Changing a minibinder against an Arthrobacter DUF732 protein

The target is a DUF732 domain-containing protein from an unclassified Arthrobacter.

Target sequence: MKKLTASLAALTILLATGCSSSPKAEAPPASTAAAASTIPKPDAAQETNLRSELAKINPLFDNEKSVDNSRNQCSSILGESPDDKLITSAKTRFTGGQVTSVSDVEAQQIIDVIKANGFCKA

Starting binder: QIDEGIVFPEDPTPPLNERLNAIMEQILEAKRRLGPSETVSPRLVERIRRYMEINGFGPRYVRIFDAFIAAQ

Modelled complex:
Amino acid sequence: MKKLTASLAALTILLATGCSSSPKAEAPPASTAAAASTIPKPDAAQETNLRSELAKINPLFDNEKSVDNSRNQCSSILGESPDDKLITSAKTRFTGGQVTSVSDVEAQQIIDVIKANGFCKA
Amino acid sequence: QIDEGIVFPEDPTPPLNERLNAIMEQILEAKRRLGPSETVSPRLVERIRRYMEINGFGPRYVRIFDAFIAAQ
């Protein structure tokens, strides 16, 4: 059957299709460029705030891994994940190491901290 | 048509843009090997959409994926 490998370079060829009224095609930045876009990274002040506010939820969140988890969670926020999936993803990302479980309430608090911080914006 | 041999990322920890890019890159490589006129089967598109729904990607990533498919 057909071989597999992915490359995003072919998406710049959207311009070559020349479709004047394609209802699904946007300008190149909405296609692969948007999918290839990096998730915003908190600056030093934002990182300090993240660790401080996350530590109020669980003192074990005061670390760089929790900042990384917050950035990964931001991808789900920016994707507009449904609320139940957003909670599930926060629980999955923030459980690990000494943190043996994250409740739904804690997951929602984590999401709220990330949204309030200001780093996670389109 | 490209219909099989796409590996869907199972690790839920990485950011969703990276998980979607991994799928789209596999499609592009398949097109590189099979020729630029090779299309993606409707069945594979539906399987990817279901994967995205189950994994909570949300409407913004679905729009990105739909635009990508339309360009293929």

All structures and shifts in binding described here were computed, and none was checked by experiment.

Trial 1 made the change P14→E in the loop before the binder's first helix, where the proline's backbone hydrogen-bonded to target R93. It was predicted to be advantageous and became the reference. E14 kept that bond, the binder shifted, and its T13 now packed against R93. Removing the proline ring may have let the loop settle better. A negative charge could also suit the nearby arginine, though no salt bridge appeared.

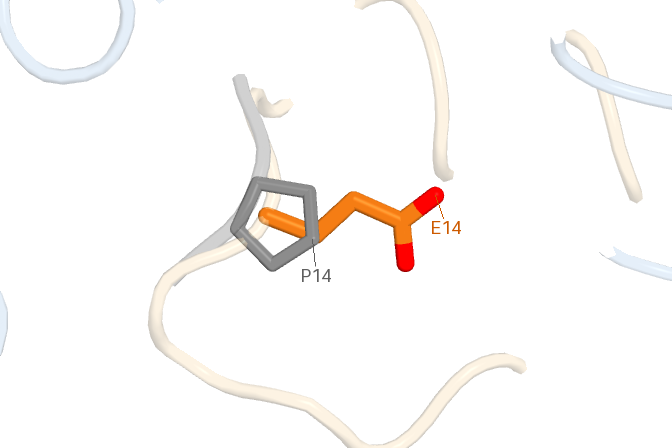
P14→E is shown with the old side chain in gray and the new in orange, with no target residue near enough to be drawn in blue. In every panel, a dashed line is a polar contact in that particular model; some don't hold up in repeat predictions, and the text doesn't count them.

Trial 2 combined P15→L + L28→W + R60→H. Loop residue P15 rested on target N72, L28 in the first helix had no consistent contact, and R60 in the third helix lay against target G79, joined to it by a backbone hydrogen bond. The set was expected to reduce affinity sharply. No reliable bound structure emerged, and this trial alone could not say which change was responsible.

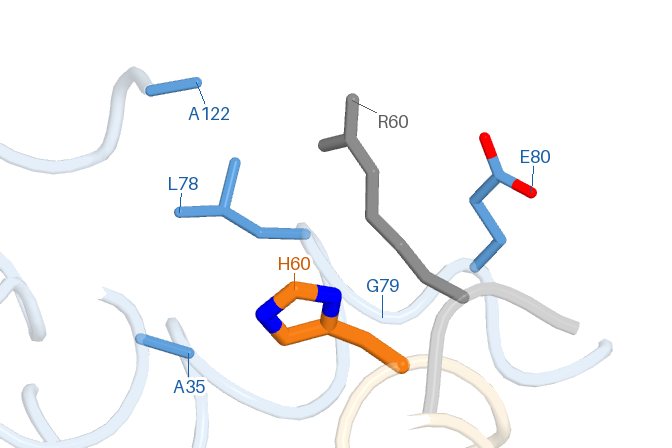
R60→H is shown with target A35, L78, G79, E80 and A122.

Trial 3 tried E18→Y, at a first-helix position with no lasting hold on the target. The variant was far inferior by the score. The tyrosine found no partner either, but the binder moved: its N17 lost both a hydrogen bond to the backbone of target S37 and its packing on I39, and its N21 lost a bond to the backbone of target A36. The bulky ring may have disturbed how that target loop lay along the helix.

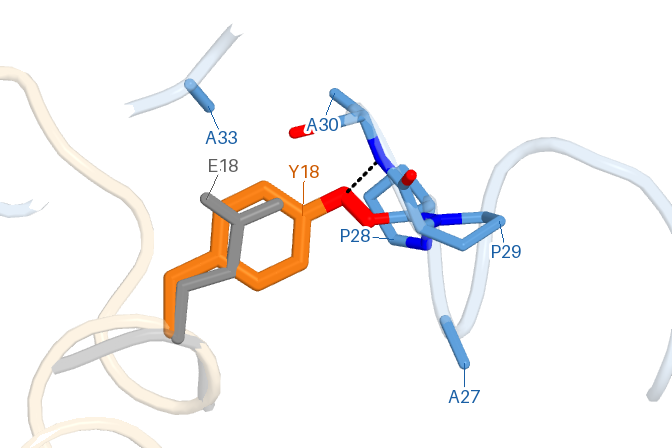
E18→Y is shown with target A27, P28, P29, A30 and A33.

Trial 4 brought together E53→K + I54→L + P59→L. In the binder's second helix, E53 grazed target K85 and I54 hydrogen-bonded to it through the backbone, while P59 in the third helix packed on target E80. The combination was predicted to be severely damaging, and the binder could not be placed with confidence. A lysine beside K85 might be repelled, and losing the proline might loosen the start of its helix, but neither effect was isolated.

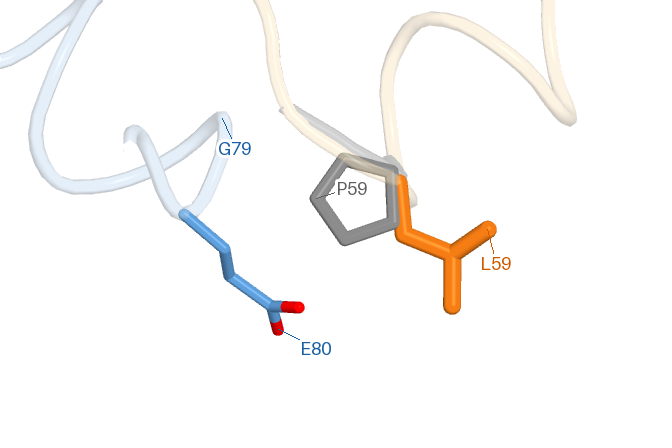
P59→L is shown with target G79 and E80.

Trial 5 tested E53→A, removing the acid that brushed target K85. This was predicted to be tolerated, with no clear gain, and the reference stayed. Alanine made similarly faint contact, so the negative charge seemed to contribute little.

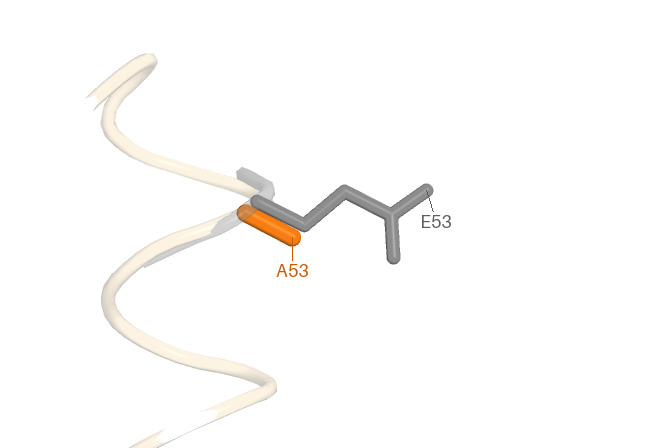
E53→A is shown with no target residue close enough to draw.

Trial 6 made L16→N in the first helix, where leucine packed on target S76 and hydrogen-bonded through its backbone to S75. The result was about level by the score, so the change was not kept. Asparagine preserved the S75 bond and added hydrogen bonds to target S76 and R93, while binder R19 came close to the similarly charged R93. The new bonds may have just offset that repulsion and the lost packing.

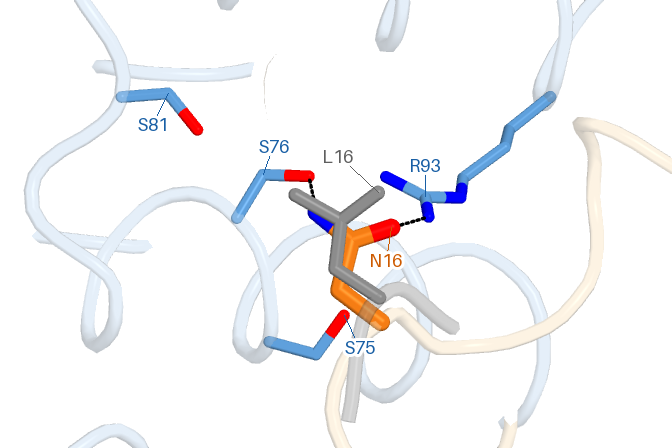
L16→N is shown with target S75, S76, S81 and R93.

Trial 7 joined E14→L + I54→L + F57→A. The backbones of E14 and I54 bonded to target R93 and K85, respectively, and F57, in the loop between the second and third helices, lightly touched target G79 and S81. A large loss of affinity was expected, and no dependable complex was obtained. I54→L had also been part of trial 4, but it had company both times and could not be singled out.

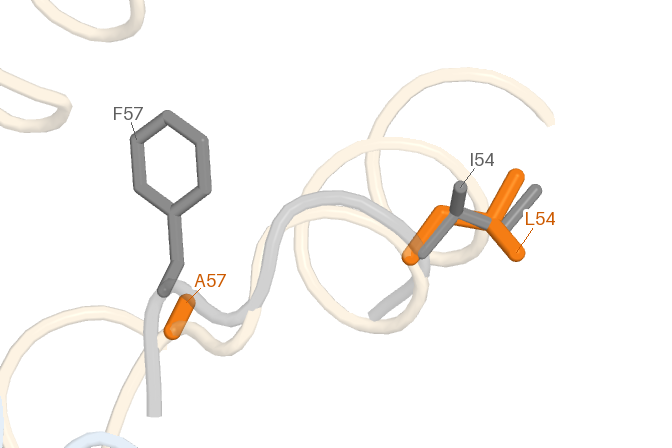
I54→L and F57→A are shown with no target residue in drawing range.

Trial 8 took P15→L by itself, replacing the proline that sat against target N72. The prediction was that it would be highly damaging, again with no trustworthy placement of the binder. This change was therefore enough to account for trial 2, leaving the effects of L28→W and R60→H unknown. The compact, rigid proline probably shaped the loop so that its neighbors' backbones could meet the target.

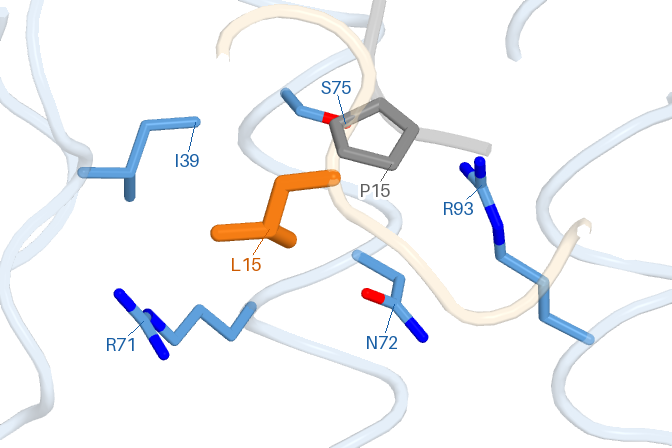
P15→L is shown with target I39, R71, N72, S75 and R93.

Trial 9 was F57→Y, adding a hydroxyl to the ring that skimmed target G79 and S81. By the score, it was markedly inferior. Tyrosine held no stable contact, and although binder G58 gained a backbone hydrogen bond with target G79, binder R60 stopped packing there. The hydroxyl may have nudged the loop out of shape, but these small differences did not explain so large a drop.

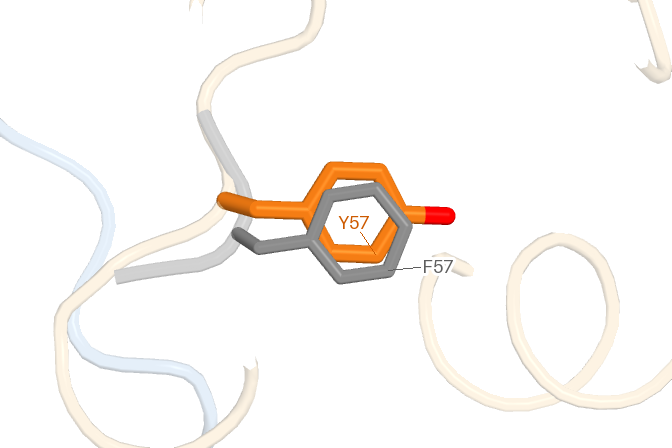
F57→Y is shown without target residues, as none lies close enough.

Trial 10 lengthened a first-helix side chain with N17→Q. The asparagine had hydrogen-bonded to the backbone of target S37 and packed on I39. The change was expected to reduce affinity greatly. Glutamine made only glancing contact with target S37, I39 and S75, and new packing of binder P15 on I39 did not compensate. The extra carbon likely carried the amide past the spot where it could bond.

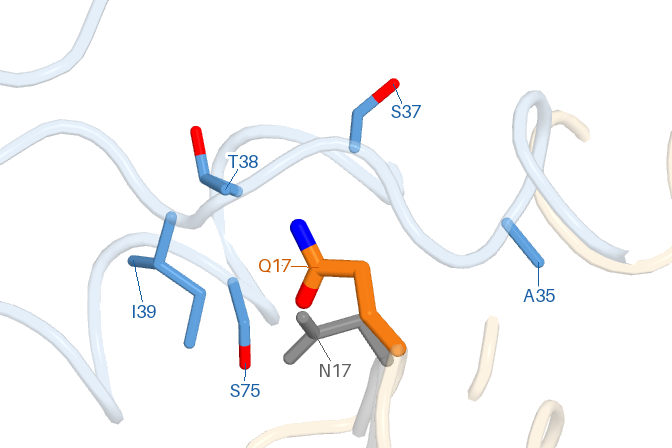
N17→Q is shown with target A35, S37, T38, I39 and S75.

Trial 11 introduced M24→F further along that helix, where methionine packed on target A35. It was predicted to be tolerated without improving on the reference, and was dropped. The binder shifted and the ring only brushed target A34, which suggested that the methionine's contact was dispensable.

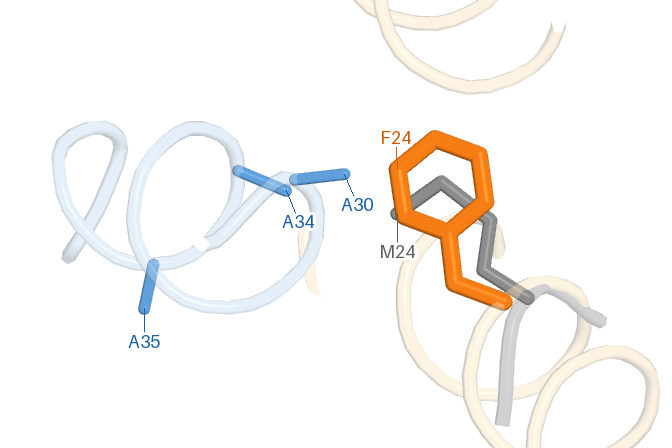
M24→F is shown with target A30, A34 and A35.

Trial 12 grouped A22→D + E25→I + F57→W. Neither A22 nor E25 in the first helix touched the target consistently, and F57 had its light contact with target G79 and S81. This variant was far inferior by the score and gave no convincing bound structure. Trouble from tryptophan would fit the sensitivity seen with F57→Y, but aspartate is also poor at forming helices, and the causes could not be separated.

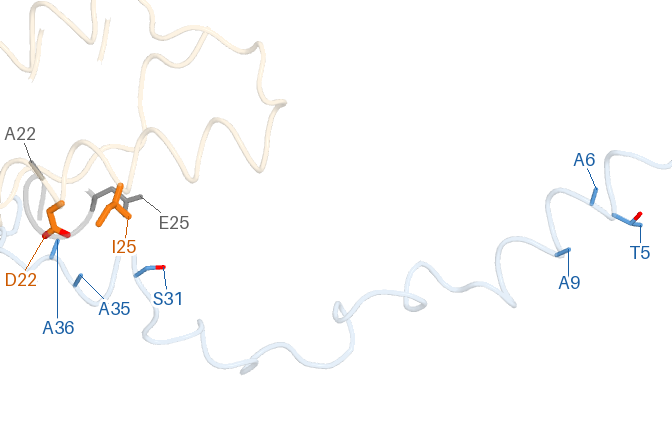
E25→I and A22→D are shown with target T5, A6, A9, S31, A35 and A36.

Trial 13 made I64→F in the third helix, where isoleucine was just within reach of target A35. It was predicted to be strongly damaging, and the binder's position became uncertain. A rigid aromatic ring may have been too large for the space beside the target's alanine-rich loop, or may have upset the binder's own packing.

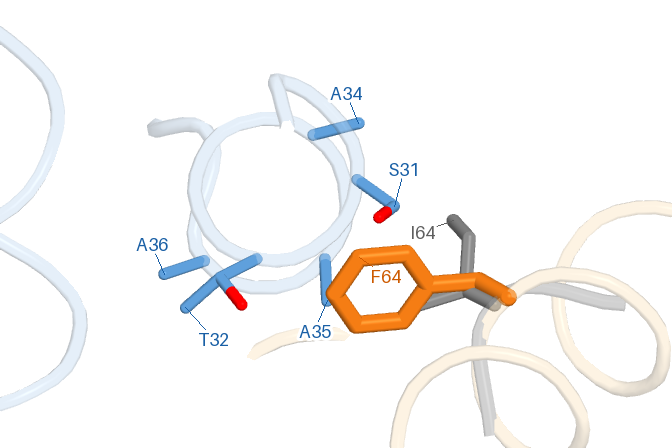
I64→F is shown with target S31, T32, A34, A35 and A36.

Trial 14 combined L16→N + I54→E + I64→L. L16 had its backbone bond to target S75 and packed on S76, I54 had its backbone bond to target K85, and I64 grazed target A35. Together they were expected to enhance affinity, and this design became the reference. N16 bonded to target S75, S76 and R93 as in trial 6, E54 kept the K85 bond, and L64 packed on target A36. Elsewhere in the binder, R60 gained packing on target E80, R19 again approached R93, and Y61 lost a hydrogen bond to the backbone of S75.

Since L16→N alone had been neutral, the gain probably involved one or both of the other changes. Leucine may have fitted the alanine-rich loop where phenylalanine had not, and glutamate may have suited the positive K85, although no salt bridge was seen.

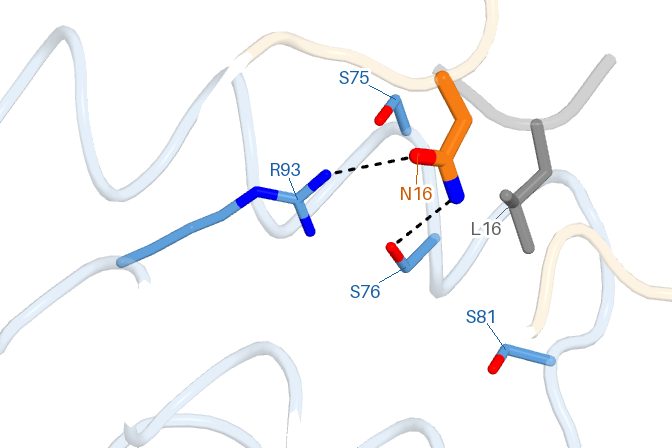
L16→N is shown with target S75, S76, S81 and R93.

Trial 15 tried G56→E in the loop after the second helix, where glycine's backbone hydrogen-bonded to target S81. A steep fall in affinity was expected. Glutamate kept that bond and packed on target K85 and T88, binder R60 bonded to the backbone of target L78, and binder R63 formed a salt bridge with target E80. However, binder E54 lost its bond to K85. The turn may have needed glycine's flexibility, or the new side chain may have pushed K85 away from E54.

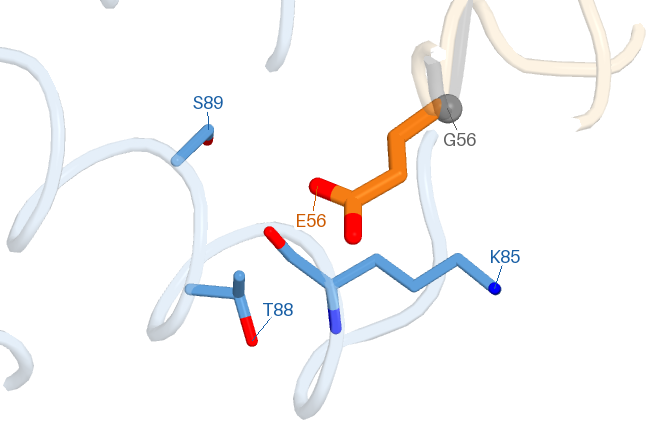
G56→E is shown with target K85, T88 and S89.

Trial 16 changed the third helix with P59→S + R60→Q + F68→M. P59 packed on target E80, R60 packed on G79 and E80 and shared a backbone bond with G79, and F68 faintly touched target A34. The trio was predicted to be very damaging. None of the new residues kept a regular contact, and as the binder shifted, its N17 and N21 lost their bonds to the target's S37 and A36 backbones. Losing the anchor at G79 and E80 plausibly unseated the first helix too, though no single change could be blamed.

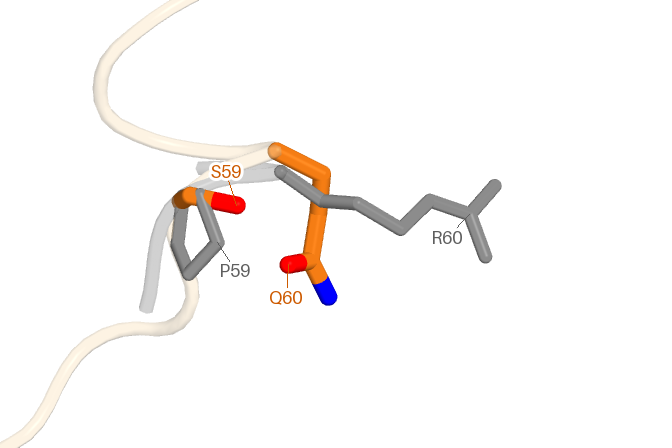
R60→Q and P59→S are shown with no target residue near enough to appear.

The best design overall came from trial 14 and carried P14→E + L16→N + I54→E + I64→L. It was far superior to the start by the score, with a confidently predicted interface.

Final binder: QIDEGIVFPEDPTEPNNERLNAIMEQILEAKRRLGPSETVSPRLVERIRRYMEENGFGPRYVRLFDAFIAAQ

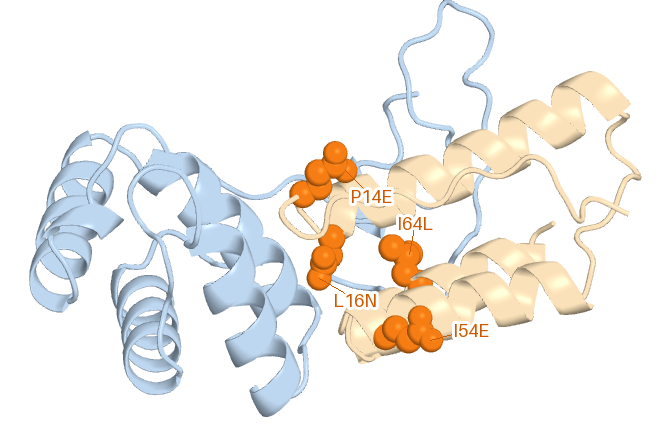
The final complex is shown with the target in pale blue, the binder in pale orange and the side chains that differ from the start as orange spheres.

For this target, the predictions favored a binder shaped to make backbone hydrogen bonds. Binder positions 12 to 16 lay along target N72, S75, S76, T92 and R93, with glutamate preferred over proline at 14, proline preferred over leucine at 15, and either leucine or asparagine accepted at 16. The target loop from A35 to I39 was held by short amides at binder 17 and 21, with Y61 and the aliphatic L64 against target A36. Target G79, E80, S81 and K85 were met by binder E54, G56, P59 and R60. Here the predictions favored keeping glycine at 56 and phenylalanine at 57, while support for E54, P59, R60 and L64 came only from grouped changes.

Binder positions 24 and 53 each tolerated a substitution. The predictions argued against lengthening the amide at 17, placing aromatic rings at 18 or 64, and enlarging 56 or 57, even when the larger residue brought new contacts.